# Swapping residues in a nanobody against TusB

The target is the sulfurtransferase TusB from Gammaproteobacteria: MTLHLIQRSPFSNSALKDCLNIIDSQDSILLMEDGVYGLQHSLMQQTKLTAYALQEDMTARGLTSKNSIKEIDYCEFVNLCSQHQHVISWY

The starting binder is a 125-residue nanobody: QVQLQESGGGLVQAGGSLRLSCAASGRISSNATLGWFRKAPGKEREFVAAIKLKRDKTYYADSVKGRFAFSRDNAKNTVYLQMNSLKPEDTAVYYCVALGEEKESPRGYLLEIYWGQGTQVTVSS

This is the structural model for those sequences.
């Protein structure tokens, strides 16, 4: 199981698209930094994977969570990292 | 490669204080996160506290807020966890963790995660 960190906006960068092309069905996605703009992108509507978004990055950008994407704080982020075999960042 | 060495654990009565240390050897990114987890018998490992090194921003589990505090010594590459008003429920092995460097890989940038060996904290009633 791998946790994928999306750190760039899907509106200006291919990070999310590239991740989704190679992601396994048992992996999870975390939107952080500018990657939280993925909350507004159709690519996140098409995925059935477990997905999270970092609360502090959403708040800094005035974003609200979608029903299928869990808002987590930094404590929960550190926990998620510790619970996955691998953590991969996408820029 | 990073190695983490915890120290400062021990036996203390309820209401007492302990100061944990985590010394890092090797290179730690200025963007790293250092943290503490704890494992009590019969319980899952749980998050205690973390610090983002770049801006010294600290995060605490709700169960320890107001009682535990981070500090660090940049010259010694060491972080500290001051634990005050200790309770029997704080009894656990405490592990230092580092979310360290990202390394380029075929599938993106791999985040290196390092764990210490643990230090026992025992709080008697």

The site combines a helical surface of the target (Glu56, Tyr74, Cys75, Val78, Cys81, Ser82) with a strand running from Val87 toward the terminal Tyr91. The binder's framework and CDR2 cover the helices, while CDR3 pairs with the strand. Numbering is sequential along each chain and follows no antibody scheme.

Every structure and outcome here is computed, and none comes from a laboratory measurement. Each candidate is made from, and compared with, the current lead, initially the starting binder.

## Glu102Pro + Tyr109Ile + Leu110Ile

Do these three CDR3 swaps make a better binder?

Prediction: No, a far worse one.

Binder Glu102 hydrogen-bonds to target Ser89 and Tyr91, and binder Tyr109 touches both, while position 110 only grazes the strand. Proline cannot reproduce glutamate's bonds, but the candidate has no reliably placed complex, so we cannot single out a cause.

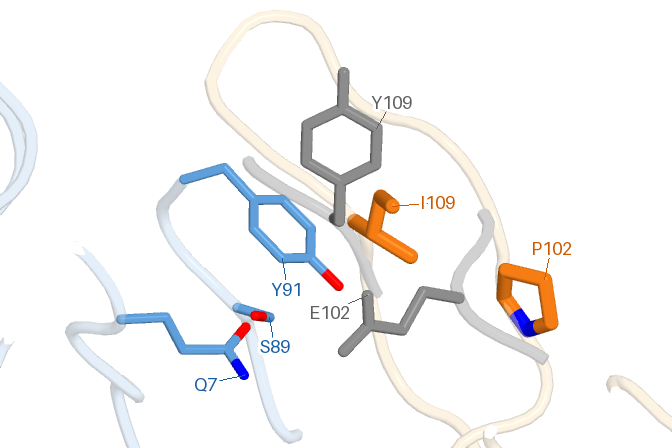
Tyr109Ile and Glu102Pro near target Gln7, Ser89 and Tyr91, with old side chains gray, new ones orange and target residues blue. Dashes in these pictures mark polar contacts in a single prediction; the discussion ignores those that don't recur across predictions.

## Tyr59Met + Leu111Ser

Can this pair be regarded as beneficial for engaging the target?

Prediction: No, it is strongly detrimental.

In CDR2, Tyr59 hydrogen-bonds to target Glu56 and rests against target Tyr74. In CDR3, Leu111 lies on target Val87. The swaps remove a hydroxyl and a hydrophobic side chain together, and no dependable binding arrangement emerges.

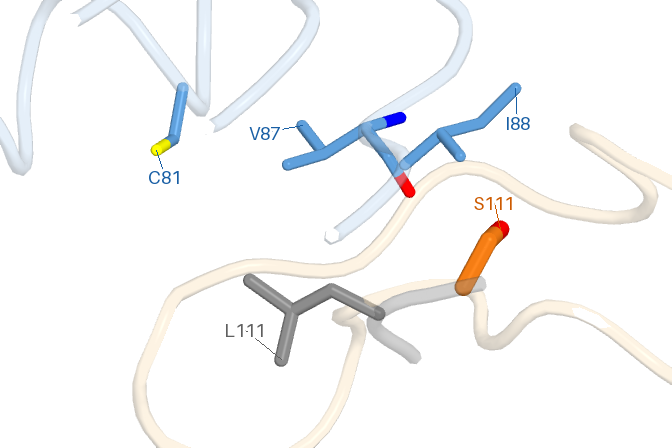
Leu111Ser near target Cys81, Val87 and Ile88.

## Leu111Gln

Does this variant show enhanced affinity over the current lead?

Prediction: No, comparable.

Glutamine keeps both the backbone hydrogen bond and the packing with target Val87. A polar side chain apparently serves here if it has enough length to lie against the valine. The lead stays.

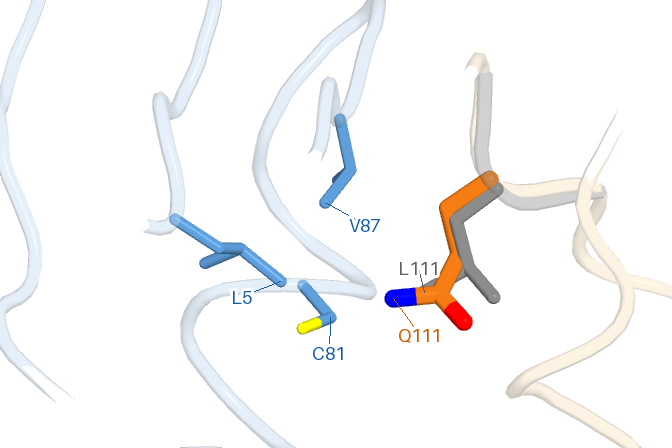
Leu111Gln near target Leu5, Cys81 and Val87.

## Lys52Arg + Tyr109Ser

Do these swaps weaken the interaction?

Prediction: No, it tightens greatly, and this candidate becomes the current lead.

In CDR2, Lys52 has one salt bridge, to target Glu56. Arginine, with its broad charged tip, reaches target Glu33, Glu56 and Asp57. Ser109 gives up tyrosine's packing but keeps the backbone bond to target Ser89.

Elsewhere, binder Lys54 pairs with target Glu33 and binder Asn31 bonds to target Tyr91, while binder Glu102 loses its hydrogen bonds. The richer charge network is a plausible explanation, though neither swap is tested alone.

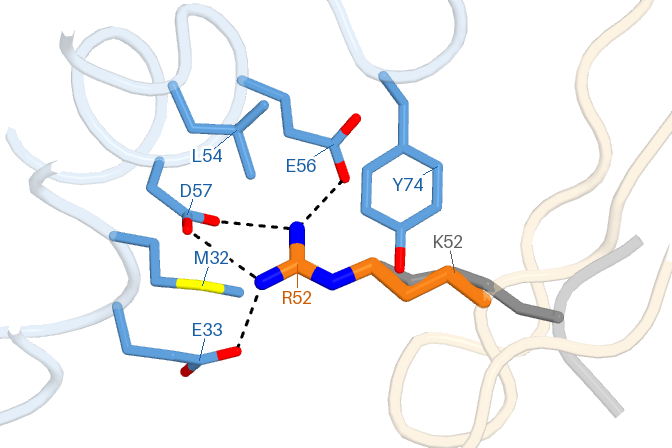
Lys52Arg near target Glu33, Glu56, Asp57 and Tyr74.

## Arg107Tyr + Ile113Pro

What is the verdict on this CDR3 pair: a help, a hindrance, or neither?

Prediction: A hindrance.

Tyr107 keeps arginine's contact with target Trp90 and adds target Ile22. Pro113, however, largely abandons isoleucine's packing against target Cys81 and Ser82, and binder Glu101 loses its bond to target Ser89. Those losses may outweigh the gain.

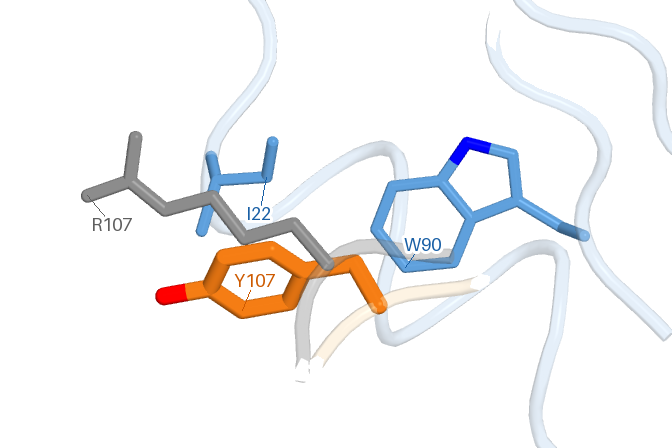
Arg107Tyr near target Ile22 and Trp90.

## Arg52Ile + Gly108Leu

Do these swaps strengthen the binder's hold?

Prediction: No, binding stays roughly where it was, and the lead is unchanged.

Ile52 still touches target Tyr74 but forfeits three salt bridges. Binder Arg55 and Lys57 step in at target Glu56, with Arg55 also reaching target Asp57. In CDR3, Leu108 adds packing against target Ile88 and Trp90. Together these contacts may make up the loss.

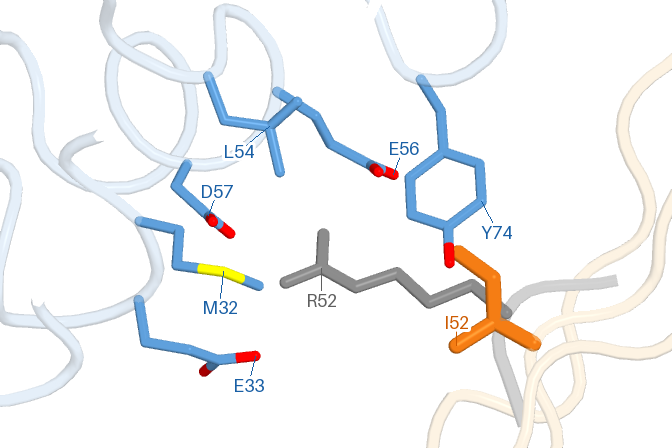
Arg52Ile near target Glu33, Glu56, Asp57 and Tyr74.

## Tyr59Phe + Arg107Tyr + Leu110Ala

Does this combination improve the binder?

Prediction: No, it makes it much worse.

Binder positions 107 and 110 keep essentially the same contacts. Phe59 still packs against the target but lacks the hydroxyl that bonds to target Glu56. That makes it a suspect, though three simultaneous swaps cannot settle the matter.

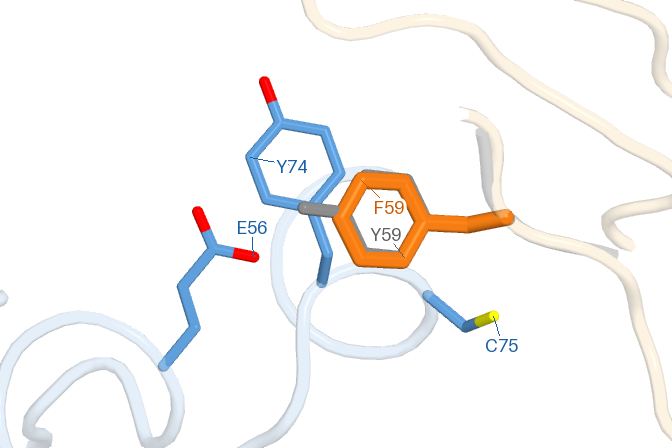
Tyr59Phe near target Glu56, Tyr74 and Cys75.

## Tyr59Phe + Leu111Val

Is this pair beneficial for target engagement?

Prediction: No, it is detrimental.

Binder Val111 preserves the backbone bond and packing with target Val87. The evident loss is again the hydrogen bond from binder position 59 to target Glu56.

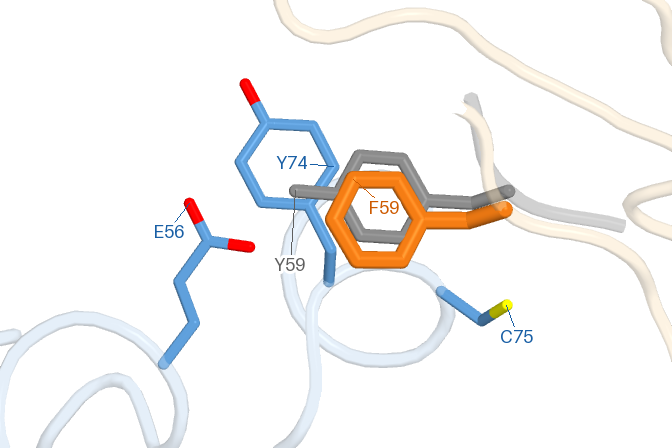
Tyr59Phe beside target Glu56, Tyr74 and Cys75.

## Thr33Ile + Ser109Ile + Leu110Ile

Is affinity enhanced in this variant?

Prediction: No, diminished.

In CDR1, Ile33 trades threonine's hydrogen bond to target Tyr74 for hydrophobic contact with target Phe77, Val78 and Cys81. Binder Ile109 adds packing against target Tyr91, and Ile110 remains peripheral. Meanwhile, binder Glu101 loses its bonds to target Ser89 and Tyr91. The added packing seems not to repay the lost polar contacts.

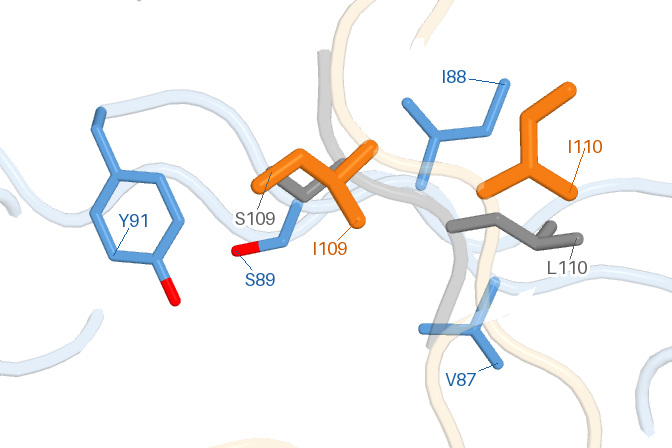
Ser109Ile and Leu110Ile along target Val87, Ile88, Ser89 and Tyr91.

## Tyr59Phe

Does this swap alone weaken the interaction?

Prediction: Yes, severely.

Now the swap is isolated. Removing one oxygen costs both the hydrogen bond and the packing with target Glu56, leaving only contact with target Tyr74. We can infer that a bulky ring here needs a polar tip to suit the neighboring carboxylate.

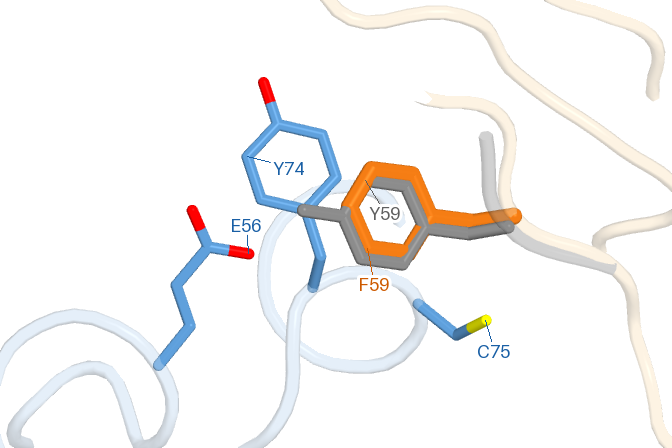
Tyr59Phe with target Glu56, Tyr74 and Cys75.

## Arg107Leu

Is this swap a help, a hindrance, or neither?

Prediction: Neither, really.

Leucine lies against target Trp90 just as arginine does. In this lead, binder position 107 appears to contribute packing, which needs no charge. Arginine stays.

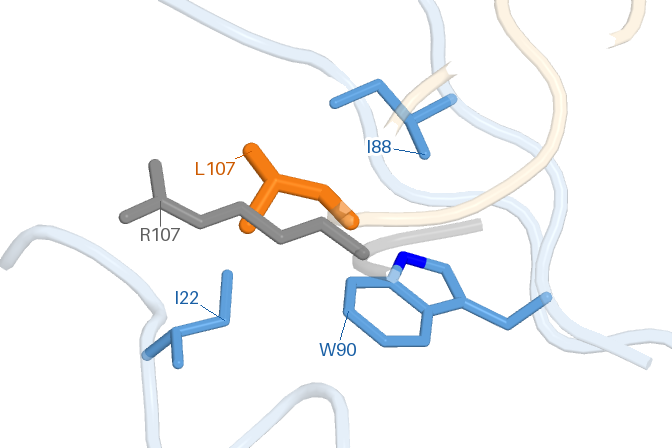
Arg107Leu near target Ile22, Ile88 and Trp90.

## Tyr59Pro + Ser109Gln + Leu110Asp

Do these swaps strengthen the hold on the target?

Prediction: No, binding gets far weaker.

Proline removes the binder's bond to target Glu56 and constrains the backbone, while the other swaps alter the segment paired with the target strand. The complex cannot be modelled with confidence, so their separate effects are unknown.

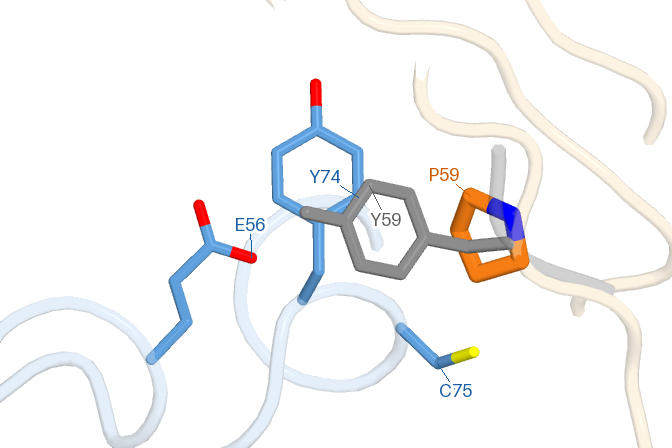
Tyr59Pro near target Glu56, Tyr74 and Cys75.

## Leu110Pro

Does this swap make a better binder?

Prediction: Yes, it does, and the candidate becomes the current lead.

Both residues only brush target Val87 and Ile88, and binder Arg107 loses its packing against target Trp90, so contacts do not explain the gain. Proline may steady CDR3 between positions 109 and 111, whose backbones bond to the target strand.

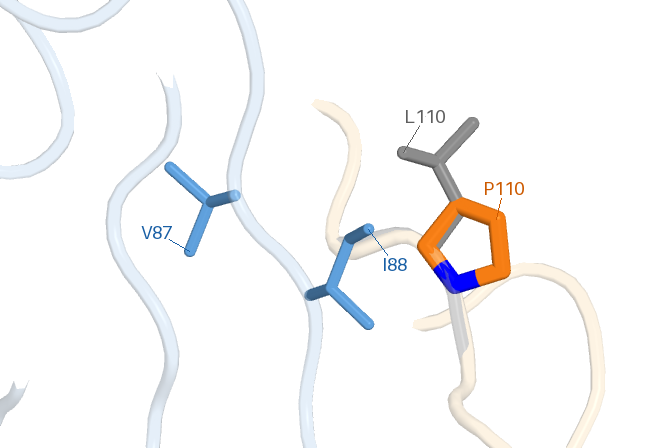
Leu110Pro beside target Val87 and Ile88.

## Lys103Asp

Can this charge reversal be regarded as beneficial?

Prediction: No, it is inconsequential.

Neither side chain at this CDR3 position keeps any lasting contact with the target, which probably explains the indifference. Lysine stays.

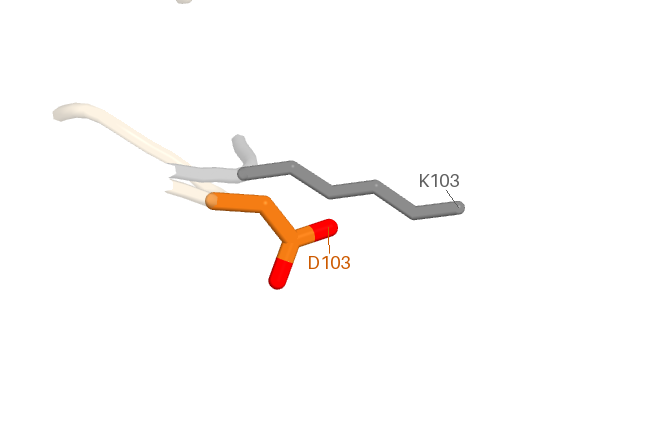
Lys103Asp, with no target residue close enough to draw.

## Arg55Tyr + Glu102Ala + Gly108Ser

Does this variant show enhanced affinity over the current lead?

Prediction: Yes, enhanced, and it takes over as lead.

In CDR2, Arg55 pairs with target Glu33 but sits near the like-charged target Arg61. Neutral tyrosine hydrogen-bonds to and packs against that glutamate without the repulsion. Binder position 102 has no steady contact before or after, while Ser108 settles against target Trp90.

Binder Arg107 also gains a salt bridge to target Asp18, a hydrogen bond to target Ser14 and a backbone bond to target Tyr91. The credit belongs to the three swaps jointly.

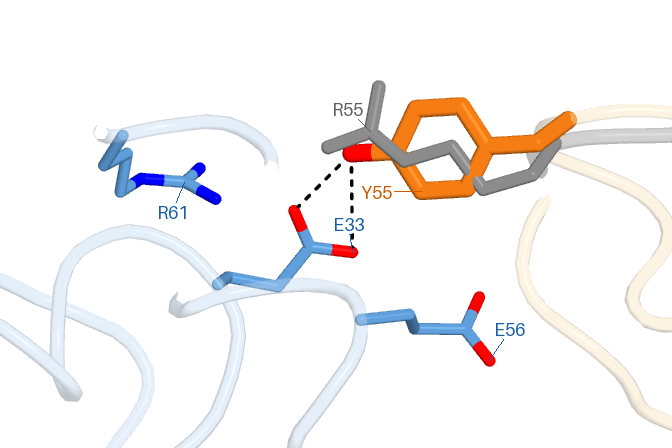
Arg55Tyr near target Glu33, Glu56 and Arg61.

## Tyr59Ser

Does this swap weaken the interaction?

Prediction: No, it is essentially unaffected.

Serine loses the bond to target Glu56 and most of the packing. However, binder Lys57 now forms a salt bridge to that glutamate, and binder Arg52 packs against it. A small residue may leave room for a substitute partner where phenylalanine does not, although the lead also differs between those tests. Tyrosine stays.

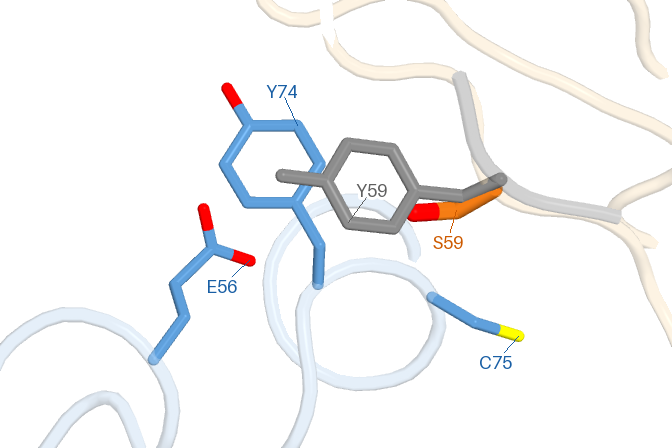
Tyr59Ser near target Glu56, Tyr74 and Cys75.

## Tyr55Asp

What is the verdict here: a help, a hindrance, or neither?

Prediction: A hindrance.

Aspartate loses tyrosine's contacts with target Glu33, and binder Arg52 loses its bridges to target Glu33 and Asp57. A negative charge beside this acidic patch probably disturbs the surrounding network. The swap is dropped.

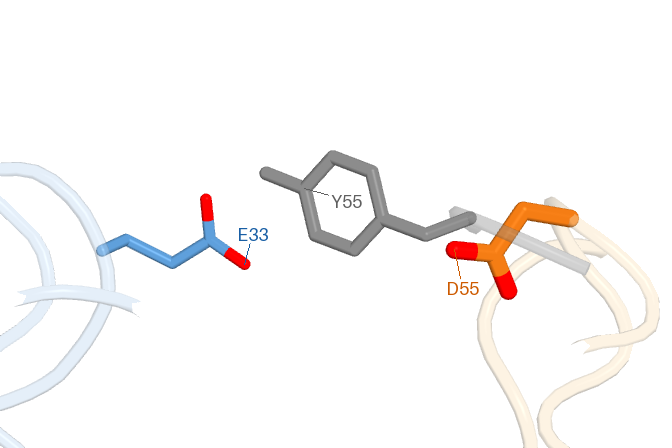
Tyr55Asp near target Glu33.

## The resulting design

The best design carries Lys52Arg + Arg55Tyr + Glu102Ala + Gly108Ser + Tyr109Ser + Leu110Pro. It is predicted to bind far better than the starting binder, with a confidently modelled interface.

Its sequence is: QVQLQESGGGLVQAGGSLRLSCAASGRISSNATLGWFRKAPGKEREFVAAIRLKYDKTYYADSVKGRFAFSRDNAKNTVYLQMNSLKPEDTAVYYCVALGEAKESPRSSPLEIYWGQGTQVTVSS

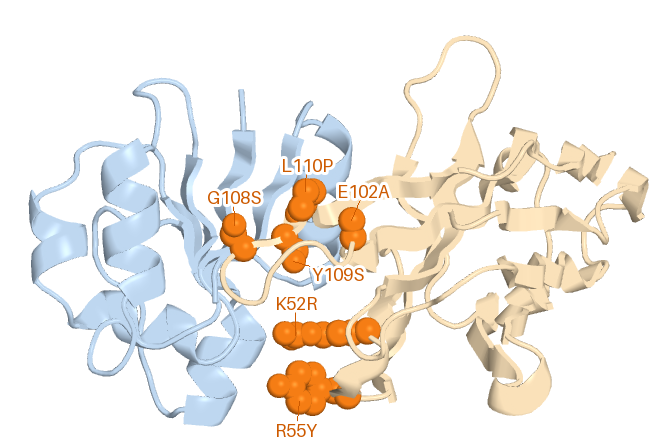
The whole complex, with the target pale blue, the binder pale orange and side chains that differ from the start as orange spheres.

## What TusB wants from a binder

At the target's acidic patch of Glu33, Glu56 and Asp57, the predictions favor positive charges and hydrogen-bond donors: binder Arg52, Lys54, Tyr55 and Tyr59. Neighbors can sometimes substitute for one another, but aspartate at 55 and phenylalanine at 59 are best avoided.

On the helical surface, the favored design sets hydrophobic binder residues Phe37, Phe47, Leu99 and Ile113 against target Cys75, Val78, Cys81 and Ser82, while binder Thr33 bonds to target Tyr74. Candidates with isoleucine at 33 or proline at 113 fare worse, though only in combination with other swaps.

Along the target strand, the predictions favor backbone pairing through binder positions 109 and 111, with proline between them. Serine suffices at 109, and leucine or glutamine at 111. Binder Glu101 and Arg107 add polar contacts around target Tyr91, with the arginine reaching target Asp18. Extra hydrophobic packing that comes at the cost of Glu101's hydrogen bonds looks like a poor trade.